Biochemist: The target is the putative HTH-type transcriptional regulator YtcD from Actinomycetes, possibly just one domain: MLLALEPGTWRFSELRRRIEGITQKMLTQTLRGLERDGIVTRRVYPTVPATVEYTLTPLGRSLCEAVAVLRGWAYTHIGEIATARADYDDKTESGRDRR

The starting minibinder is: KKKKKKKDDDDDDDDDEEWDEFFENPEDMKEFMKFMKSQAKEMDPPEGRVFTSLFEAFFKVFKKSGGGNPAKRAFLRRFKILLILYLIIYKLNQ

Predicted complex (target, then binder):
Amino acid sequence: MLLALEPGTWRFSELRRRIEGITQKMLTQTLRGLERDGIVTRRVYPTVPATVEYTLTPLGRSLCEAVAVLRGWAYTHIGEIATARADYDDKTESGRDRR
Amino acid sequence: KKKKKKKDDDDDDDDDEEWDEFFENPEDMKEFMKFMKSQAKEMDPPEGRVFTSLFEAFFKVFKKSGGGNPAKRAFLRRFKILLILYLIIYKLNQ
Repeated sequence: MLLALEPGTWRFSELRRRIEGITQKMLTQTLRGLERDGIVTRRVYPTVPATVEYTLTPLGRSLCEAVAVLRGWAYTHIGEIATARADYDDKTESGRDRR
Repeated sequence: KKKKKKKDDDDDDDDDEEWDEFFENPEDMKEFMKFMKSQAKEMDPPEGRVFTSLFEAFFKVFKKSGGGNPAKRAFLRRFKILLILYLIIYKLNQ
């Protein structure tokens, strides 16, 4: 919840909870790749149990902003595209195989 | 003619293992496909369809040429990151 809007800091356990179906392996690989590419930094706090957080770098925030723009465009326009595709397929009568 | 320093940076040169994960391990790809489909089902229908379309575009590029091209591998890695960031941002805004 706050993690999404706070200064780009993500807790591993919260990400795993919020992204239902993600495996620990997939999430770890993703976060490790992001760290390697300089998109996040990792911090381990000495709490009990230990808390692991990933914080967006300035590069990471720039990328997340671009993703947010893409997501907004997609939400606004892909429905129009899907409708156009359905109309096209109906006119050709044989679109059922391309699902 | 080439230098040896790049060999000492095994992470970069040995990243062929990451590339192989994209292409050679059908179970990792199948798991990724299954995961992305399940996430798209949980999204609101218009956005779920968008997400699926982005993922399918990634998969088509992945299948199209098999690999071995370093620029293509770097591009596909970034595309995968984009897809996962899209999902993270969507889920965190729920």

Structural biologist: Every structure and outcome here is a prediction, with no measured affinity behind it.

Biochemist: Take binder mutations E31→K, F35→P and V50→S. Binder E31 grazes target T23 and M26, F35 rests on target I19, G21, I22 and M26, and V50 on target A74 and I78.

Structural biologist: The design ranks far lower than the start, and the model cannot place it reliably. Proline probably disrupts helix 1, while serine gives up a nonpolar contact.

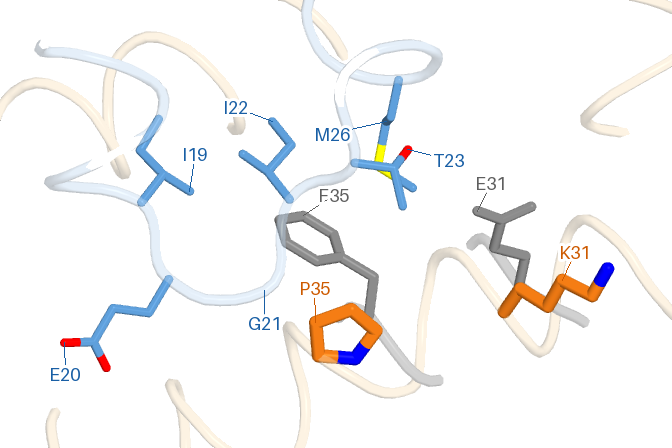
F35→P and E31→K overlaid on the earlier pose near target I19, I22 and M26, with old side chains gray, new ones orange and target residues blue. These views use one predicted model apiece and draw its polar contacts as dashes; the text counts only contacts that most of the models share.

Biochemist: What about D15→L, P46→A and L85→F? D15 pairs with target R36, P46 brushes target Y75 and I78, and L85, in helix 3, meets target L63.

Structural biologist: This is a better predicted binder, and we keep it. F85 reaches target W10, L34, L56, L63, C64 and V67, suggesting that the ring fills a hydrophobic pocket better. L15 lies against target R32 and R36, binder D16 takes over the salt bridge, and A46 meets target I78. Any of these could contribute.

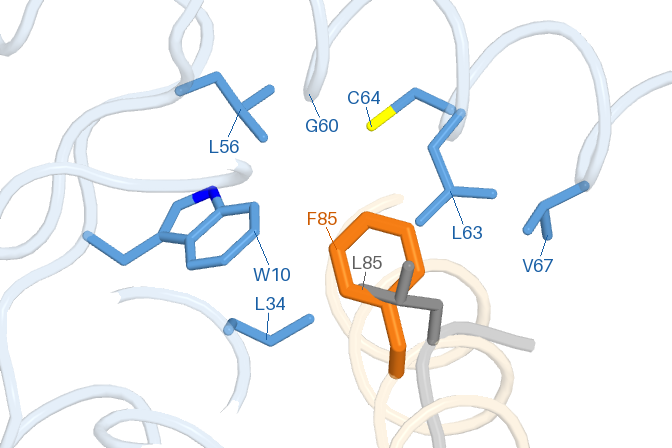
L85→F among target W10, L34, L56, L63, C64 and V67.

Biochemist: And D28→N, V50→I and E56→D? D28 forms a salt bridge with target K25, V50 sits on target A74, and E56 has no steady partner.

Structural biologist: It ranks far below the best design so far. The salt bridge goes, I50 contacts target W73, A74 and I81, and binder F85 and I88 leave target W10. Extra bulk in helix 2 may shift helix 3.

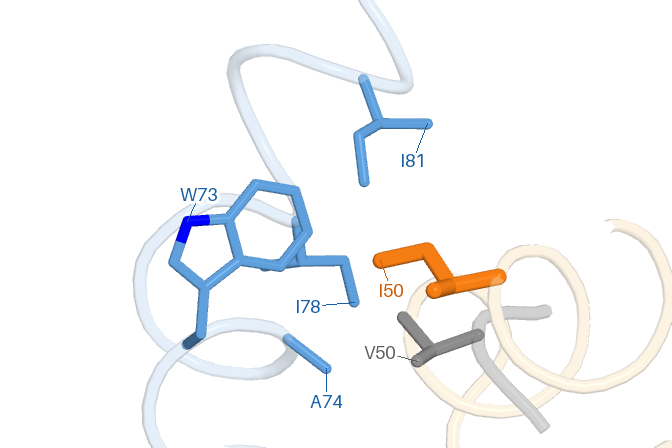
V50→I beside target W73, A74, I78 and I81.

Biochemist: Consider E47→F, I81→M and L92→Q. E47 bonds with target R71 and Y75, I81 covers target T30, G33 and L34, and L92 meets target W10, L15 and R18.

Structural biologist: By the model, it is much less likely to bind. F47 still touches target R71 but cannot pair with its charge. M81 retains only target G33, and Q92 only target W10. Both electrostatics and nonpolar packing seem to suffer.

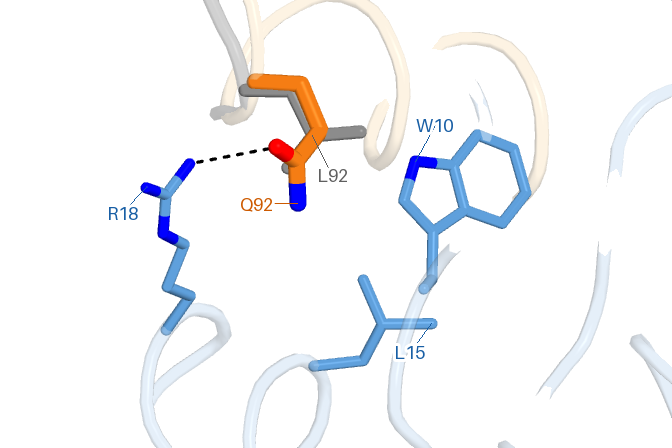
L92→Q near target W10, L15 and R18.

Biochemist: How do D16→Q, F35→V and K91→M fare? D16 pairs with target R36, F35 covers the target's I19–I22 loop, and K91 touches target I19 and makes a backbone hydrogen bond with target R18.

Structural biologist: The design is far inferior by the score, with no dependable pose. Two charges disappear, and valine may be too short to reach that loop.

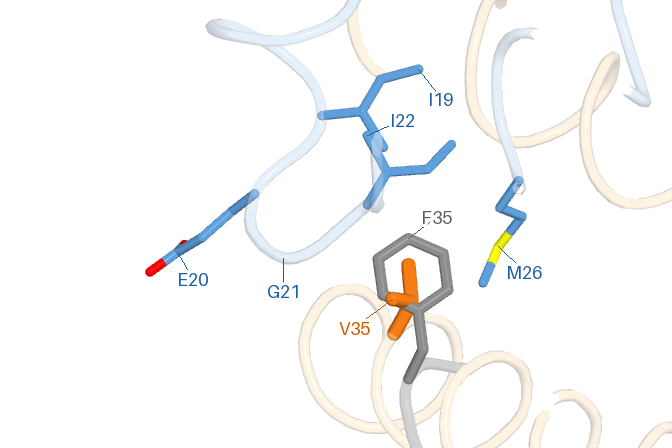
F35→V by target I19, G21, I22 and M26.

Biochemist: Now L15→V, L54→Q and F85→L. L15 leans on target R32 and R36, L54 skims target L70, and F85 occupies the pocket.

Structural biologist: It is a much poorer predicted binder, without a trustworthy pose. Leucine probably underfills the pocket, but the start has L85 and still docks, so the other mutations likely matter too.

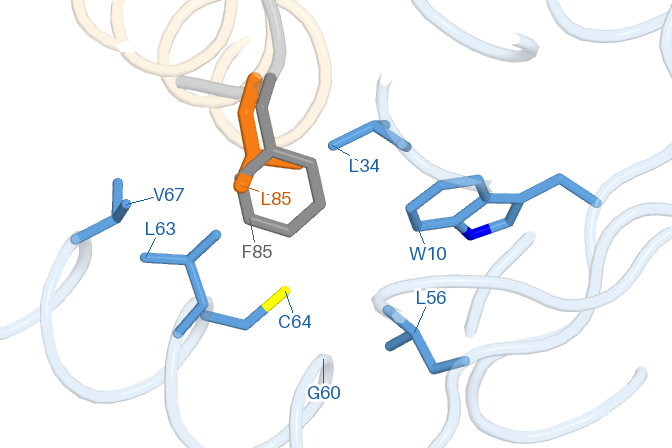
F85→L amid target W10, L34, L56 and L63.

Biochemist: What of W19→Y, I81→N and L92→M? W19 touches target Q29, I81 target T30, G33 and L34, and L92 target W10, L15 and R18.

Structural biologist: The design ranks higher and becomes the best so far. M92 keeps leucine's partners and adds target E14, perhaps because its flexible nonpolar chain follows the surface. Y19 moves to target R32, and N81 retains only target T30, so bulk there seems dispensable.

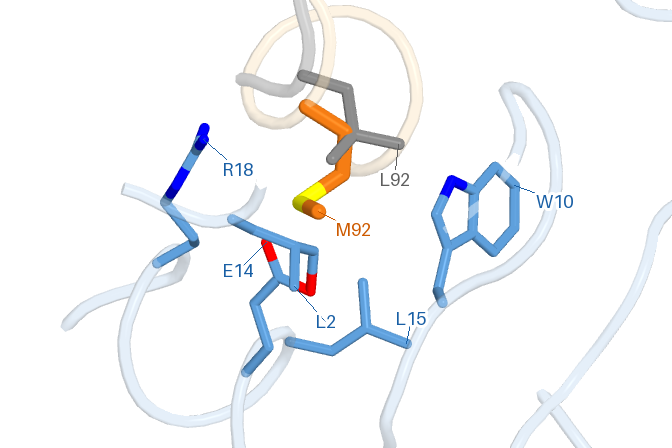
L92→M against target W10, E14, L15 and R18.

Biochemist: Suppose we make D8→Y, E21→V and R78→V. D8 has no lasting contact, while E21 and R78 form salt bridges with target K25 and D37, respectively.

Structural biologist: That ranks far lower. Y8 finds target V44, but neither valine holds a partner. Binder R77 and N81 pick up target D37, apparently too little compensation, while binder I84 leaves target M26.

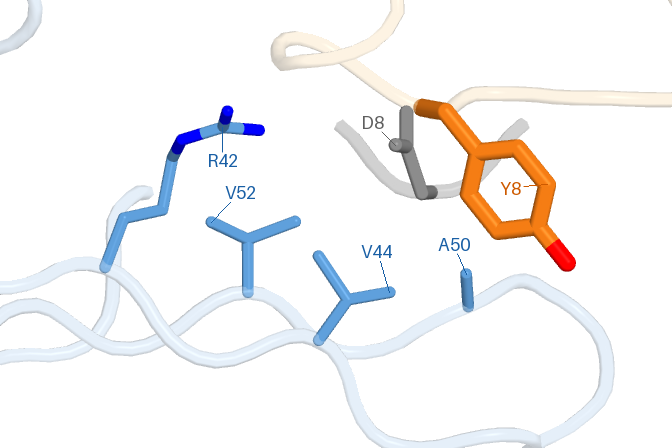
D8→Y near target R42, V44, A50 and V52.

Biochemist: And D44→N, I88→Q and K91→E? D44 hydrogen-bonds to target Y75, I88 rests on target W10, and K91 contacts target R18 and I19.

Structural biologist: The model finds it much less likely to bind and settles on no convincing pose. A polar glutamine against the tryptophan is one plausible cause, and the charge reversal is another.

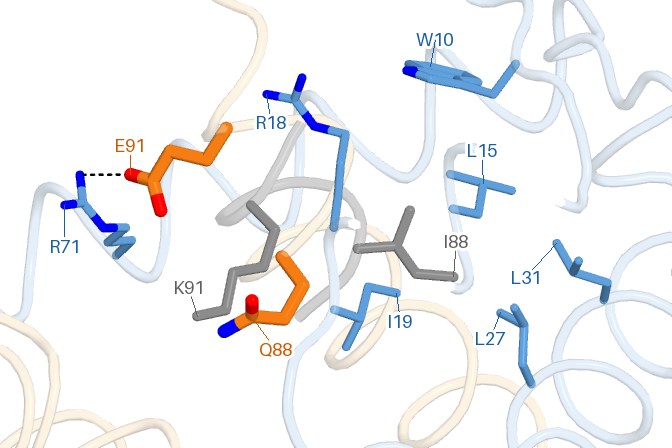
I88→Q and K91→E near target W10, L15, R18 and I19.

Biochemist: How about D14→H, A46→L and F85→Y? D14 just reaches target Q24, A46 sits against target Y75 and I78, and F85 is in its pocket.

Structural biologist: It is inferior by the score. Y85 hydrogen-bonds to the backbone of target G60 but loses target C64 and V67, so a hydroxyl may suit this greasy site poorly. L46 loses target Y75, and H14 makes only glancing contacts.

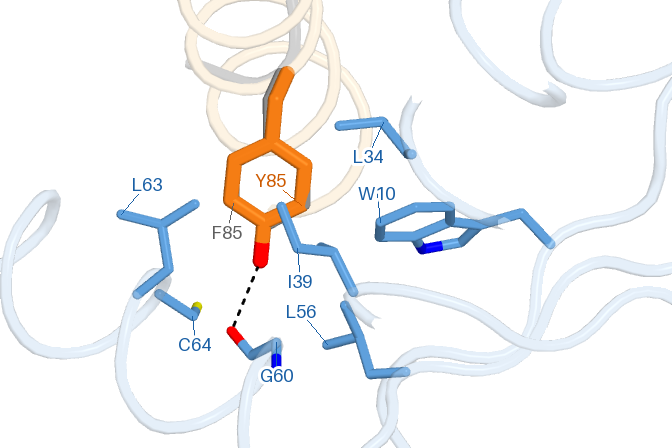
F85→Y beside target W10, L56, G60 and L63.

Biochemist: Take R49→K, V50→R and Q94→R. R49 touches target I78 near the like charge of target R85, V50 meets target A74, and Q94 has no regular partner.

Structural biologist: This is a poorer predicted binder. R50 stays on target A74, but K49 and R94 make no stable contact, and binder L54 and I89 lose target L70 and V67, respectively. A long charged residue may fit badly at 50.

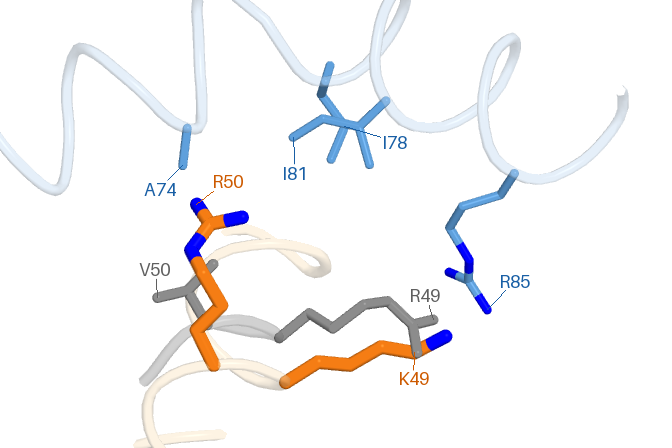
V50→R and R49→K near target A74, I78, I81 and R85.

Biochemist: What happens with F35→L, E47→D and R49→F? F35 covers target I19, G21, I22 and M26, E47 bonds with target R71 and Y75, and R49 lies on target I78 near target R85.

Structural biologist: The design is superior by the score, so we carry it forward. F49 settles against target W73, I78 and I81, plausibly replacing repulsion with hydrophobic packing. D47 preserves both polar bonds. L35 holds only target G21 and I22, so a ring there appears optional.

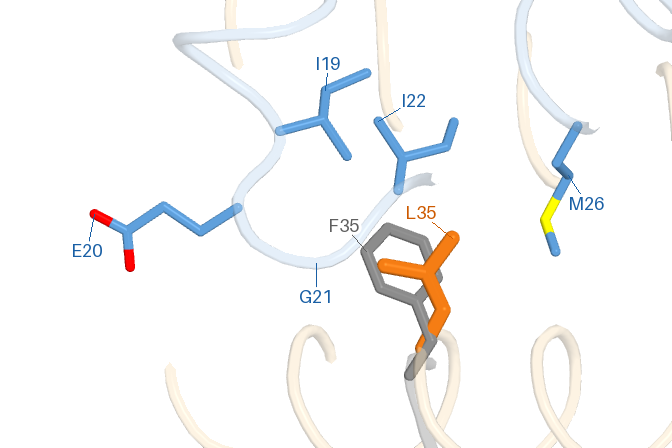
F35→L by target I19, G21, I22 and M26.

Biochemist: And E24→A, K34→S and G67→A, none of which steadily touches the target?

Structural biologist: It ranks about level, so the best design so far stands. The replacements make no lasting contacts either, which probably explains it.

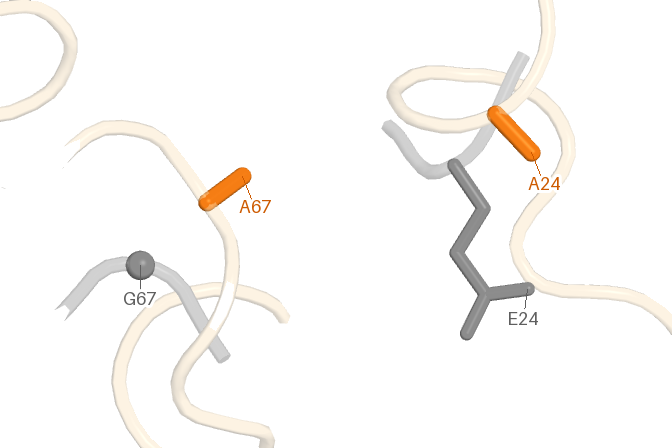
E24→A and G67→A, with no target residue close enough to draw.

Biochemist: Consider D13→E, F32→L and R78→K. D13 pairs with target R32 and R42 and hydrogen-bonds to target Y54, F32 meets target M26, and R78 pairs with target D37.

Structural biologist: It is about as likely to bind, by the model, and isn't adopted. L32 and K78 keep their partners. E13 loses the salt bridges but holds target Y54 and gains target F12, perhaps an even trade.

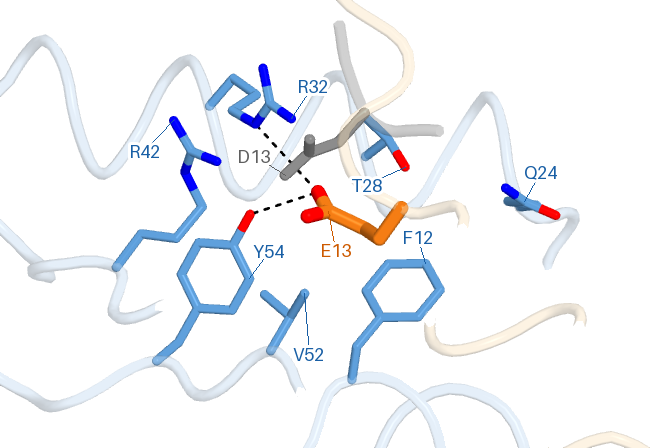
D13→E near target F12, R32, R42 and Y54.

Biochemist: What about D11→E, S38→K and L87→I? D11 skims target A50 and V52, S38 has no steady partner, and L87 rests on target I19.

Structural biologist: It is comparable by the score, and we don't keep it. I87 stays on target I19, and E11 grazes target Q24. K38 gains a salt bridge with target E20, possibly offset by hydrogen bonds lost from binder D13 and K80.

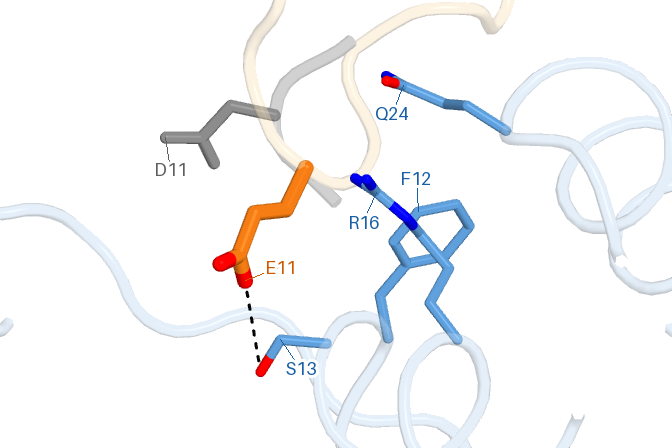
D11→E near target F12, S13 and Q24, with the old binder overlaid on the new pose.

Biochemist: And D9→E, Q39→L and K80→D? D9 brushes target F12 and S13, Q39 hydrogen-bonds to the backbone of target E20, and K80 to target T30.

Structural biologist: It ranks far lower. L39 touches target I19 but its side chain cannot hydrogen-bond, E9 and D80 hold nothing, and binder I84 leaves target M26. The lost polar anchors are a likely cause.

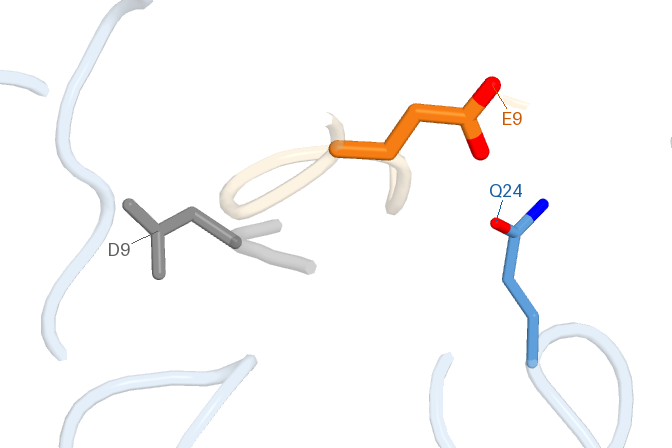
D9→E near target Q24, with the old binder overlaid on the new pose.

Biochemist: Which design is best overall?

Structural biologist: The one completed by F35→L, E47→D and R49→F, a far better predicted binder than the start, with a confidently modelled interface: KKKKKKKDDDDDDDLDEEYDEFFENPEDMKEFMKLMKSQAKEMDPADGFVFTSLFEAFFKVFKKSGGGNPAKRAFLRRFKNLLIFYLIIYKMNQ

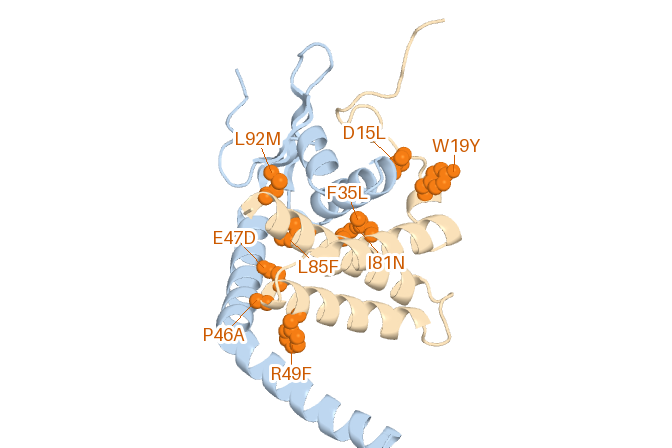
The final complex, target pale blue and binder pale orange, with side chains that differ from the start as orange spheres.

Biochemist: What does this target want from a binder?

Structural biologist: The predictions favor a hydrophobic helix 3, with binder F85 in the pocket of target W10, L34, L56 and L63, and binder I88, I89 and M92 around target W10. In helix 2, they favor small A46 and V50, with aromatic F49 against target W73 and I78. In helix 1, leucine or phenylalanine at 35 covers the target's loop.

Around these, they favor an acid at 47 for target R71, binder D28 for target K25, a base at 78 for target D37, and hydrogen-bond donors at 39 and 80. They disfavor proline or valine at 35, bulk at 46 or 50, tyrosine at 85, and glutamine at 88 or 92. Since the mutations come in groups, each individual preference remains an inference.